Redesigning a minibinder for a Nocardia type VII secretion target

A long, mostly helical protein surface poses a problem of fit: a binder must cover its oily side chains while accommodating the charged ones beside them. Here that surface belongs to a type VII secretion target from Nocardia, and the partner is a 79-residue minibinder.

Target sequence: MADRVHVETQQLRAVGGDLDGVAARIDAVLSKVKAASAAHWGKWGDDEFGDGFAEGDNGYVNSDRNLQAVLESKSALLRSYSTGLTDAATQLEAMEAANTDGFQH

Starting binder: SSEKALLKIIKAAQKALLNALKKVIGLIPAGEKKFKKAAKKKAKKLEKLIKKSSSIKDAAKVLNELDKVITSILQKILP

Structure prediction before any mutation:
């Protein structure tokens, strides 16, 4: 029972760290998308209307902004999930410690 | 093309999120056999969709689906 809880809390914390790592990778992808968007926007900047409506080759701008919003939301959610997993691990450890101490002394 | 280059960038994010999903599936208790099997099947389907993605819009949809599956698993595991 106690050994299983320790393995589970170690796994929860390990996955939490992995999710933080994935969030960092998504932030790096977001930075690349923003850099590409800035360069692309500069080349399209003489188009006053901006034809952001998704047609042929002009749908790129709207899809790019939508993609940036998606990437930002996924990075933020992964970090919140990491916090949730770490908190769950801490709660399980506190419950096990309290139960064990109640019988030790 | 700009779209092809951007798709290449997005696939890195899709693969990272798929890896996160596989890690979260590992947290599903062995006693939850049906749920764990369904989650693994969904991950394989999403992995195939990553390979098939040919538009930025489809790639964003796959990112959203990956997130929905991760959220569903975590809501069941977390209090």
């Amino acid at each position: 029972m106690a050994d299983r809880v320790h393995v589970e809390t170690q796994q929860l914390r390990a996955v939490g760290g992995d999710l933080d790592g994935v969030a960092a990778r998504i932030d790096a992808v977001l930075s690349k998308v923003k850099a590409a968007s800035a360069a692309h926007w500069g080349k399209w900047g003489d188009d006053e209307f901006g034809d952001g409506f998704a047609e042929g080759d002009n749908g790129y701008v709207n899809s790019d902004r939508n993609l940036q919003a998606v990437l930002e939301s996924k990075s933020a959610l992964l970090r919140s999930y990491s916090t949730g997993l770490t908190d769950a691990a801490t709660q399980l450890e506190a419950m096990e410690a309290a139960n064990t101490d109640g019988f030790q002394h | 093309s700009s779209e092809k280059a951007l798709l290449k960038i997005i696939k890195a994010a899709q693969k990272a999120l798929l890896n996160a999903l596989k890690k979260v599936i590992g947290l599903i208790p062995a006693g939850e056999k049906k749920f764990k099997k369904a989650a693994k099947k969904k991950a394989k389907k999403l992995e195939k969709l990553i390979k098939k993605s040919s538009s930025i819009k489809d790639a964003a949809k796959v990112l959203n689906e990956l997130d929905k599956v991760i959220t569903s698993i975590l809501q069941k595991i977390l209090p």

All structures and binding outcomes here are computed, not measured. Each step changes the running best, at first the starting binder, and a change carries forward only where stated.

1. L78Y alters a binder loop leucine that rests on target Gly84 and Leu85. Per the model, binding falls below the running best. No reliable pose emerges, so contacts cannot explain the drop.

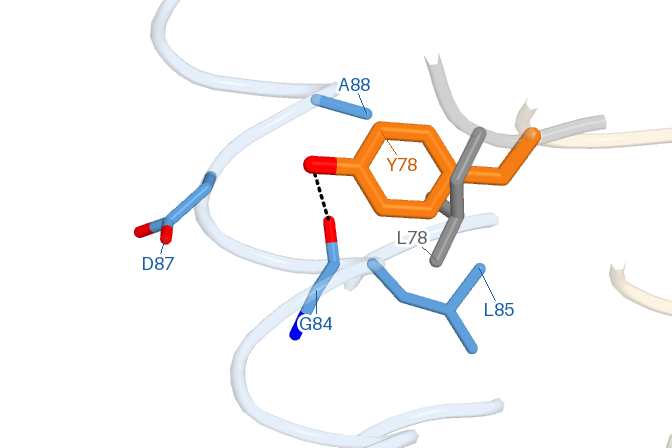
L78Y near target Gly84, Leu85 and Ala88, with the old side chain gray, the new one orange and target residues blue. Each close-up shows one of several predicted models, with close polar atoms joined by dashes; only those that persist from model to model count as bonds in the text.

2. L27Y+I70A replaces a first-helix leucine touching target Gln11, Leu12, Val15 and Leu85, and a third-helix isoleucine touching target Tyr81. The predicted call is weaker binding than the running best. The model cannot place this variant confidently, and either change could be responsible.

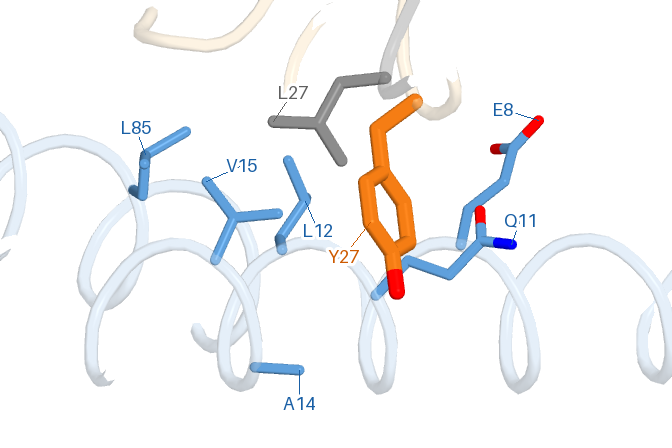
L27Y, laid onto the earlier design's pose, near target Gln11, Leu12, Val15 and Leu85.

3. L78W returns to the binder leucine over target Gly84 and Leu85. It would seem to leave predicted affinity lower. The pose is again uncertain, but with both tyrosine and tryptophan faring poorly, this spot may not suit large rings.

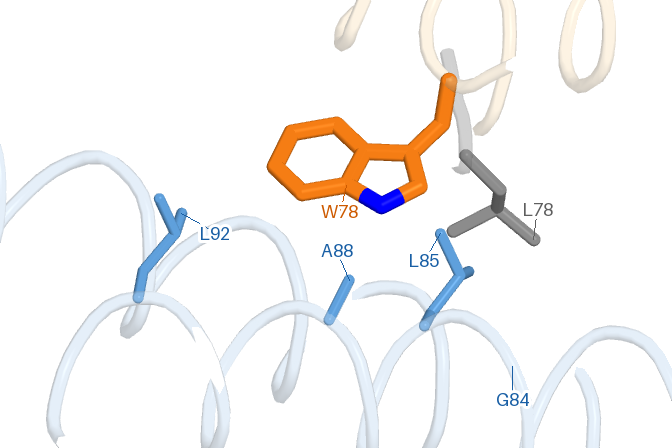
L78W near target Gly84, Leu85, Ala88 and Leu92.

4. S2P+I9P changes two first-helix residues, which lie against target His40 and Lys32 respectively. The modelled variant associates far more readily and becomes the running best. Binder Pro2 meets target His40, Phe53 and Tyr60, Pro9 sits on target Val33, and binder Lys57 gains a hydrogen bond to target Asn58. Proline's nonpolar ring plausibly suits the aromatic cluster, and proline is easily accommodated at the start of a helix. Neither change can be credited alone.

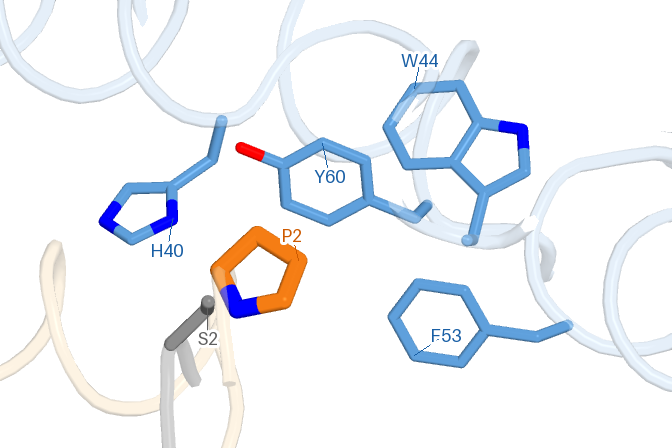
S2P near target His40, Trp44, Phe53 and Tyr60.

5. L6F enlarges a first-helix leucine nestled against target Val33, Ala36 and Tyr60. In simulations, the variant binds far less favorably than the running best. The ring keeps those neighbors and adds target Ser37 and Asp64, while binder Lys57 loses its hydrogen bond. Extra contacts need not help: the bulk may push into polar surroundings and shift the binder.

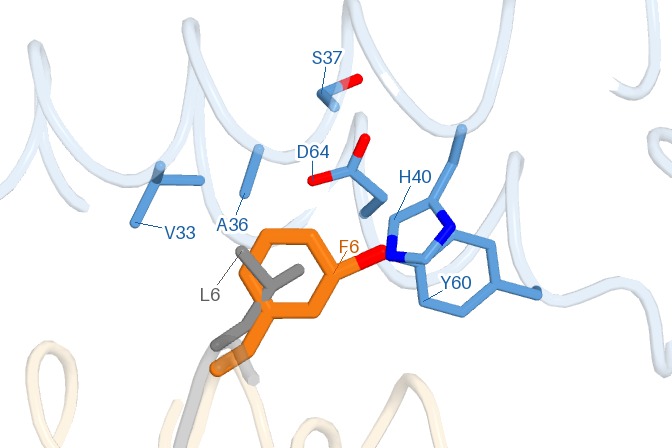
L6F among target Val33, Ala36, Ser37, Tyr60 and Asp64.

6. P9K+I10V changes adjacent binder residues that touch target Val33 and Leu67 respectively. Per the model, binding moves sharply downward. Val10 still reaches target Leu67, but Lys9 lies against target Lys32 instead of Val33, and the binder's Lys57 hydrogen bond disappears. Trading a nonpolar contact for neighboring positive charges is a plausible cost, though the valine may contribute.

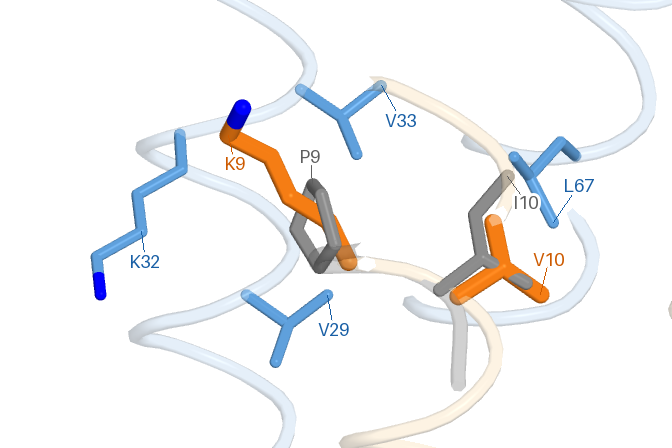
P9K+I10V near target Val29, Lys32, Val33 and Leu67.

7. A12L+L63Y replaces a first-helix alanine that grazes target Val29 and a third-helix leucine resting on target Val70. The computed verdict is weakened binding. Binder Leu12 only brushes target Arg25, while Tyr63 reaches target Ile26 and Leu71. Binder Ala20 and Val24 lose their packing, suggesting that the added bulk displaces the first helix.

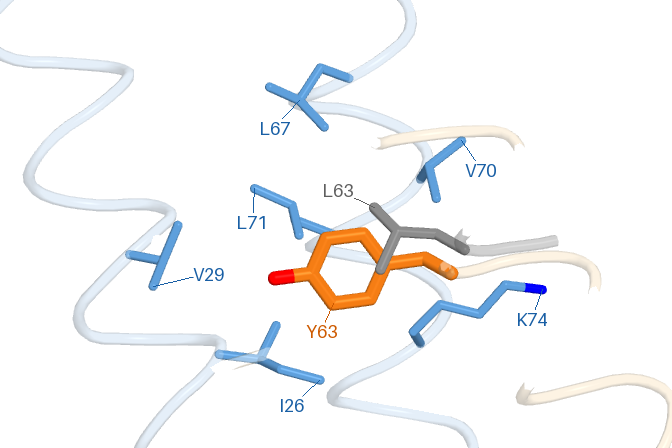
L63Y among target Ile26, Leu67, Val70 and Leu71.

8. A20L enlarges a first-helix alanine facing target Val22. It appears to leave predicted affinity much lower. The leucine touches target Leu19 as well as Val22, but binder Lys23, Val24 and Leu27 lose packing against target Asp18, Leu19 and Leu12 respectively. It probably acts as a wedge where the helices need to lie close.

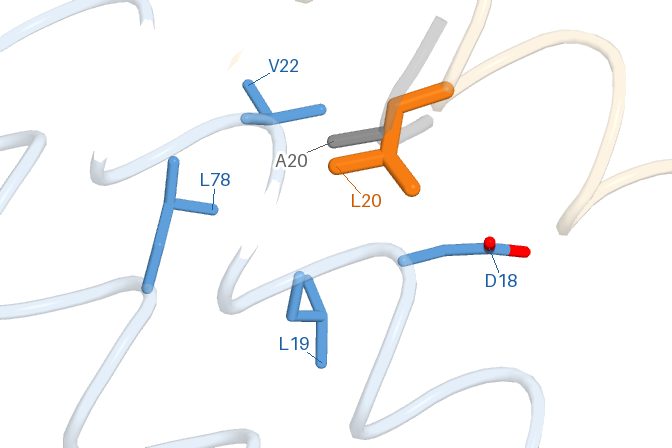
A20L near target Asp18, Leu19, Val22 and Leu78.

9. P2S+A20S replaces the binder proline on target His40, Phe53 and Tyr60, and the alanine on target Val22. The modelled variant associates far less readily than the running best. Both serines make only glancing contact, and binder Leu6, Ala13 and Val24 each lose a partner. Small polar groups seem poor substitutes at these nonpolar contacts, although the two effects cannot be separated.

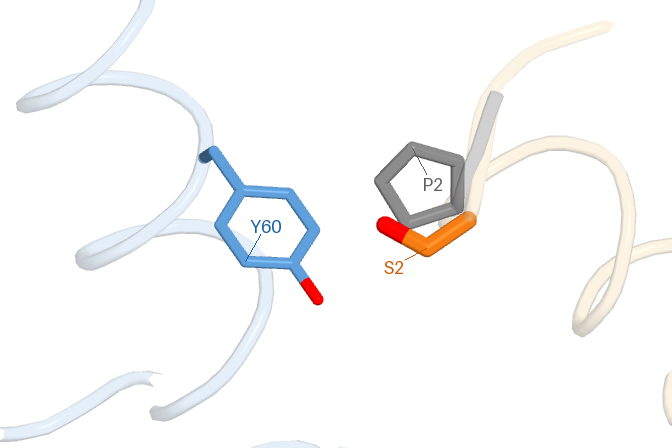
P2S near target Tyr60, with the old binder laid onto the new pose.

10. N19E changes a first-helix asparagine that scarcely reaches target Val22. In simulations, the variant binds far more favorably, and it becomes the running best. Binder Glu19 forms a salt bridge with target Arg25. Binder Ala16 also settles against that arginine, while Leu63 and Asn64 gain packing on target Leu71 and Val70. The longer, negative side chain likely anchors the edge of the interface and helps seat both helices.

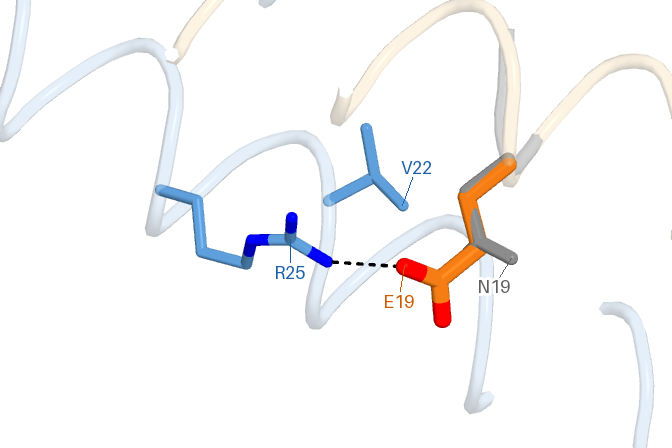
N19E near target Val22 and Arg25.

11. L27F+D67E changes the binder leucine on target Gln11, Leu12, Val15 and Leu85, and a third-helix aspartate that forms a salt bridge with target Lys74 and a hydrogen bond with Tyr81. Per the model, binding drops steeply. Phe27 loses target Leu85. Glu67 keeps the salt bridge and touches target Leu77, but gives up the hydrogen bond. Either larger side chain may spoil a close fit despite its similar chemistry.

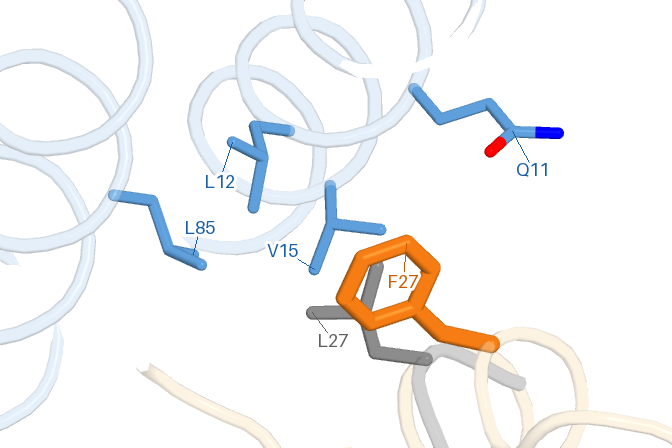
L27F near target Gln11, Leu12, Val15 and Leu85.

12. A12E puts a charge on the binder position that grazes target Val29. Predicted binding is about unchanged, so the running best stands. Glu12 forms a salt bridge with target Lys32, while binder Ile56 and Leu63 lose contact with target Asp64 and Leu71. Those losses may offset the gain, or the charge pair may be worth little in water.

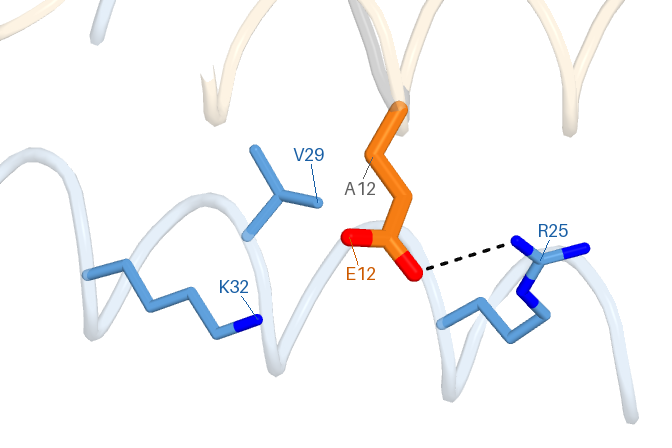
A12E near target Arg25, Val29 and Lys32.

13. I10L+I56P changes a first-helix isoleucine on target Leu67 and a third-helix isoleucine on target Tyr60, Ser63, Asp64 and Leu67. It would seem to leave predicted affinity about where it was, and is not kept. Leu10 retains its partner, but Pro56 only skims target Leu67. Binder Pro2, Leu6 and Pro9 also lose partners, with few gains in return. The contacts do not explain this tolerance.

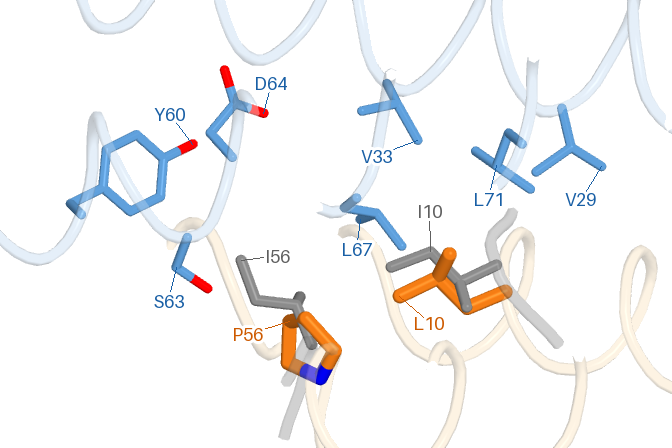
I10L+I56P near target Val33, Tyr60, Ser63, Asp64 and Leu67.

14. A16V+D67Q replaces the first-helix alanine against target Arg25 and the binder aspartate bonded to target Lys74 and Tyr81. The modelled variant associates less readily than the running best. Val16 adds target Val22 and Ile26 as neighbors. Gln67 keeps the hydrogen bond but, being neutral, loses the salt bridge. That loss could explain the decline, as could crowding by the valine.

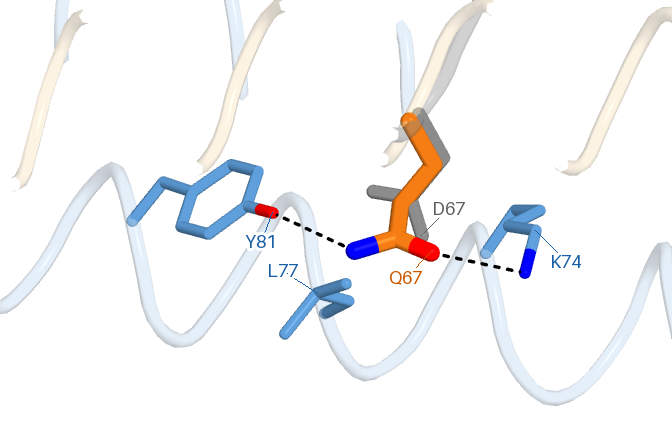
D67Q near target Lys74, Leu77 and Tyr81.

15. A13S+N64H changes a first-helix alanine on target Val29 and a third-helix asparagine that touches target Val70 and hydrogen-bonds to Lys74. In simulations, the variant binds much less favorably. His64 preserves both interactions, whereas Ser13 makes only faint contact with target Val29 and Leu71. A hydroxyl in this oily stretch is a likely penalty, though the histidine is not tested alone.

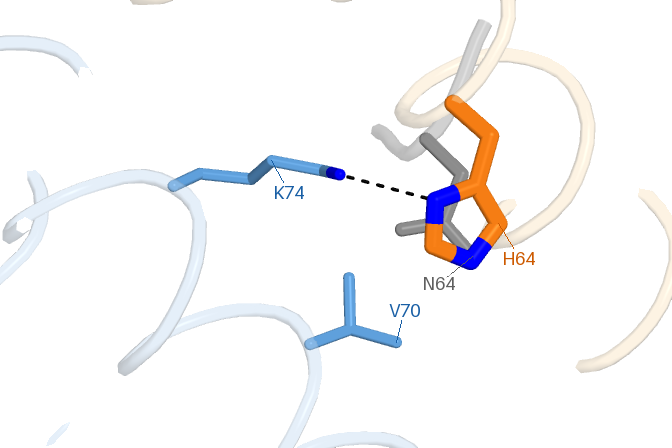
N64H near target Val70 and Lys74.

16. A5N replaces a first-helix alanine that lightly touches target Ala36 and His40. Per the model, binding moves far downward. Asn5 finds no stable partner, binder Pro2 loses target Phe53, and binder Leu6 loses target Ala36 and Tyr60. Asparagine favors helices less than alanine does, so it may unsettle the turn that positions these neighbors.

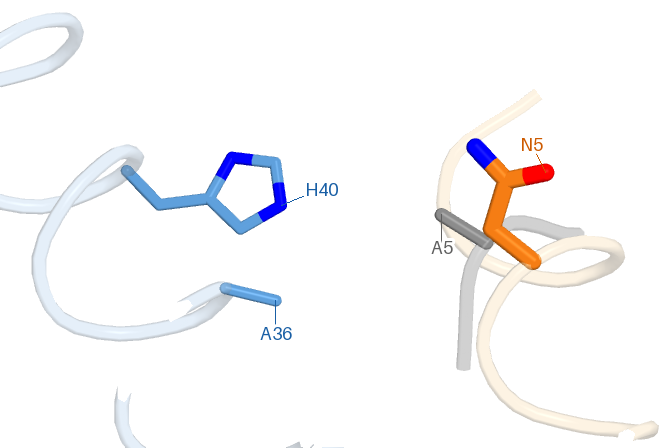
A5N near target Ala36 and His40.

17. P2G+A5L changes the binder proline on target His40, Phe53 and Tyr60, along with the alanine near target Ala36 and His40. The predicted call is weaker binding than the running best. Gly2 just brushes target Tyr60, and Leu5 just brushes His40. Leucine suits helices, so losing proline's ring seems the likelier cause, although position 5 may also need to stay small.

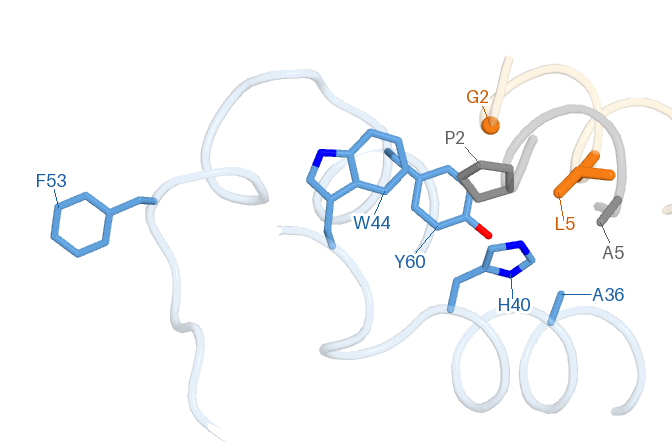
P2G+A5L near target Ala36, His40, Phe53 and Tyr60.

The best design overall comes from step 10 and carries S2P+I9P+N19E. It is predicted to bind far better than the starting binder, with a confidently modelled interface.

Final binder: SPEKALLKPIKAAQKALLEALKKVIGLIPAGEKKFKKAAKKKAKKLEKLIKKSSSIKDAAKVLNELDKVITSILQKILP

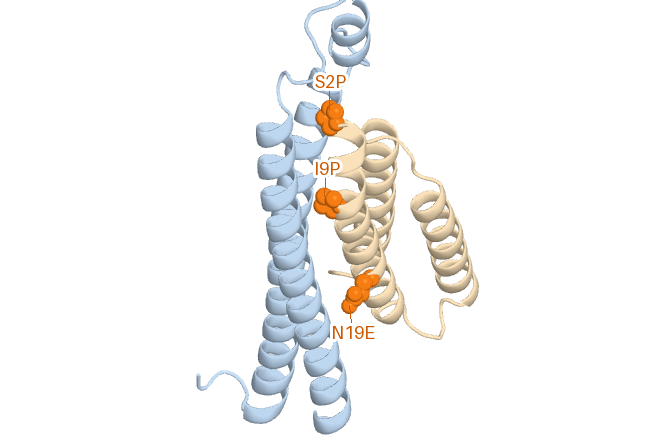
The final complex, with the target pale blue, the binder pale orange and the side chains that differ from the start as orange spheres.

For this target, the predictions favor a close-lying nonpolar face with complementary charges along its edges. On the binder's first helix, that means prolines at 2 and 9, introduced together, against the target's aromatic cluster and Val33. It also means leucines at 6 and 27, and small alanines at 5, 13, 16 and 20. Binder Glu19 pairs with target Arg25, the one single change that improves predicted binding, and binder Lys23 pairs with target Asp18.

On the third helix, the favored design lays Leu63 on target Val70 and Leu71, and gathers Asp67, Ile70, Thr71 and Leu74 around target Tyr81, with Asp67 also bridging to target Lys74. Binder positions 10, 12 and 56 show some latitude.

The predictions disfavor aromatic rings at binder positions 6 and 78, leucine at 20 and asparagine at 5. Judging from paired changes only, they also discourage rings at 27 and 63, lysine at 9, serine at the small nonpolar contacts and replacing Asp67. An added contact or salt bridge seems to pay only when the surrounding packing survives.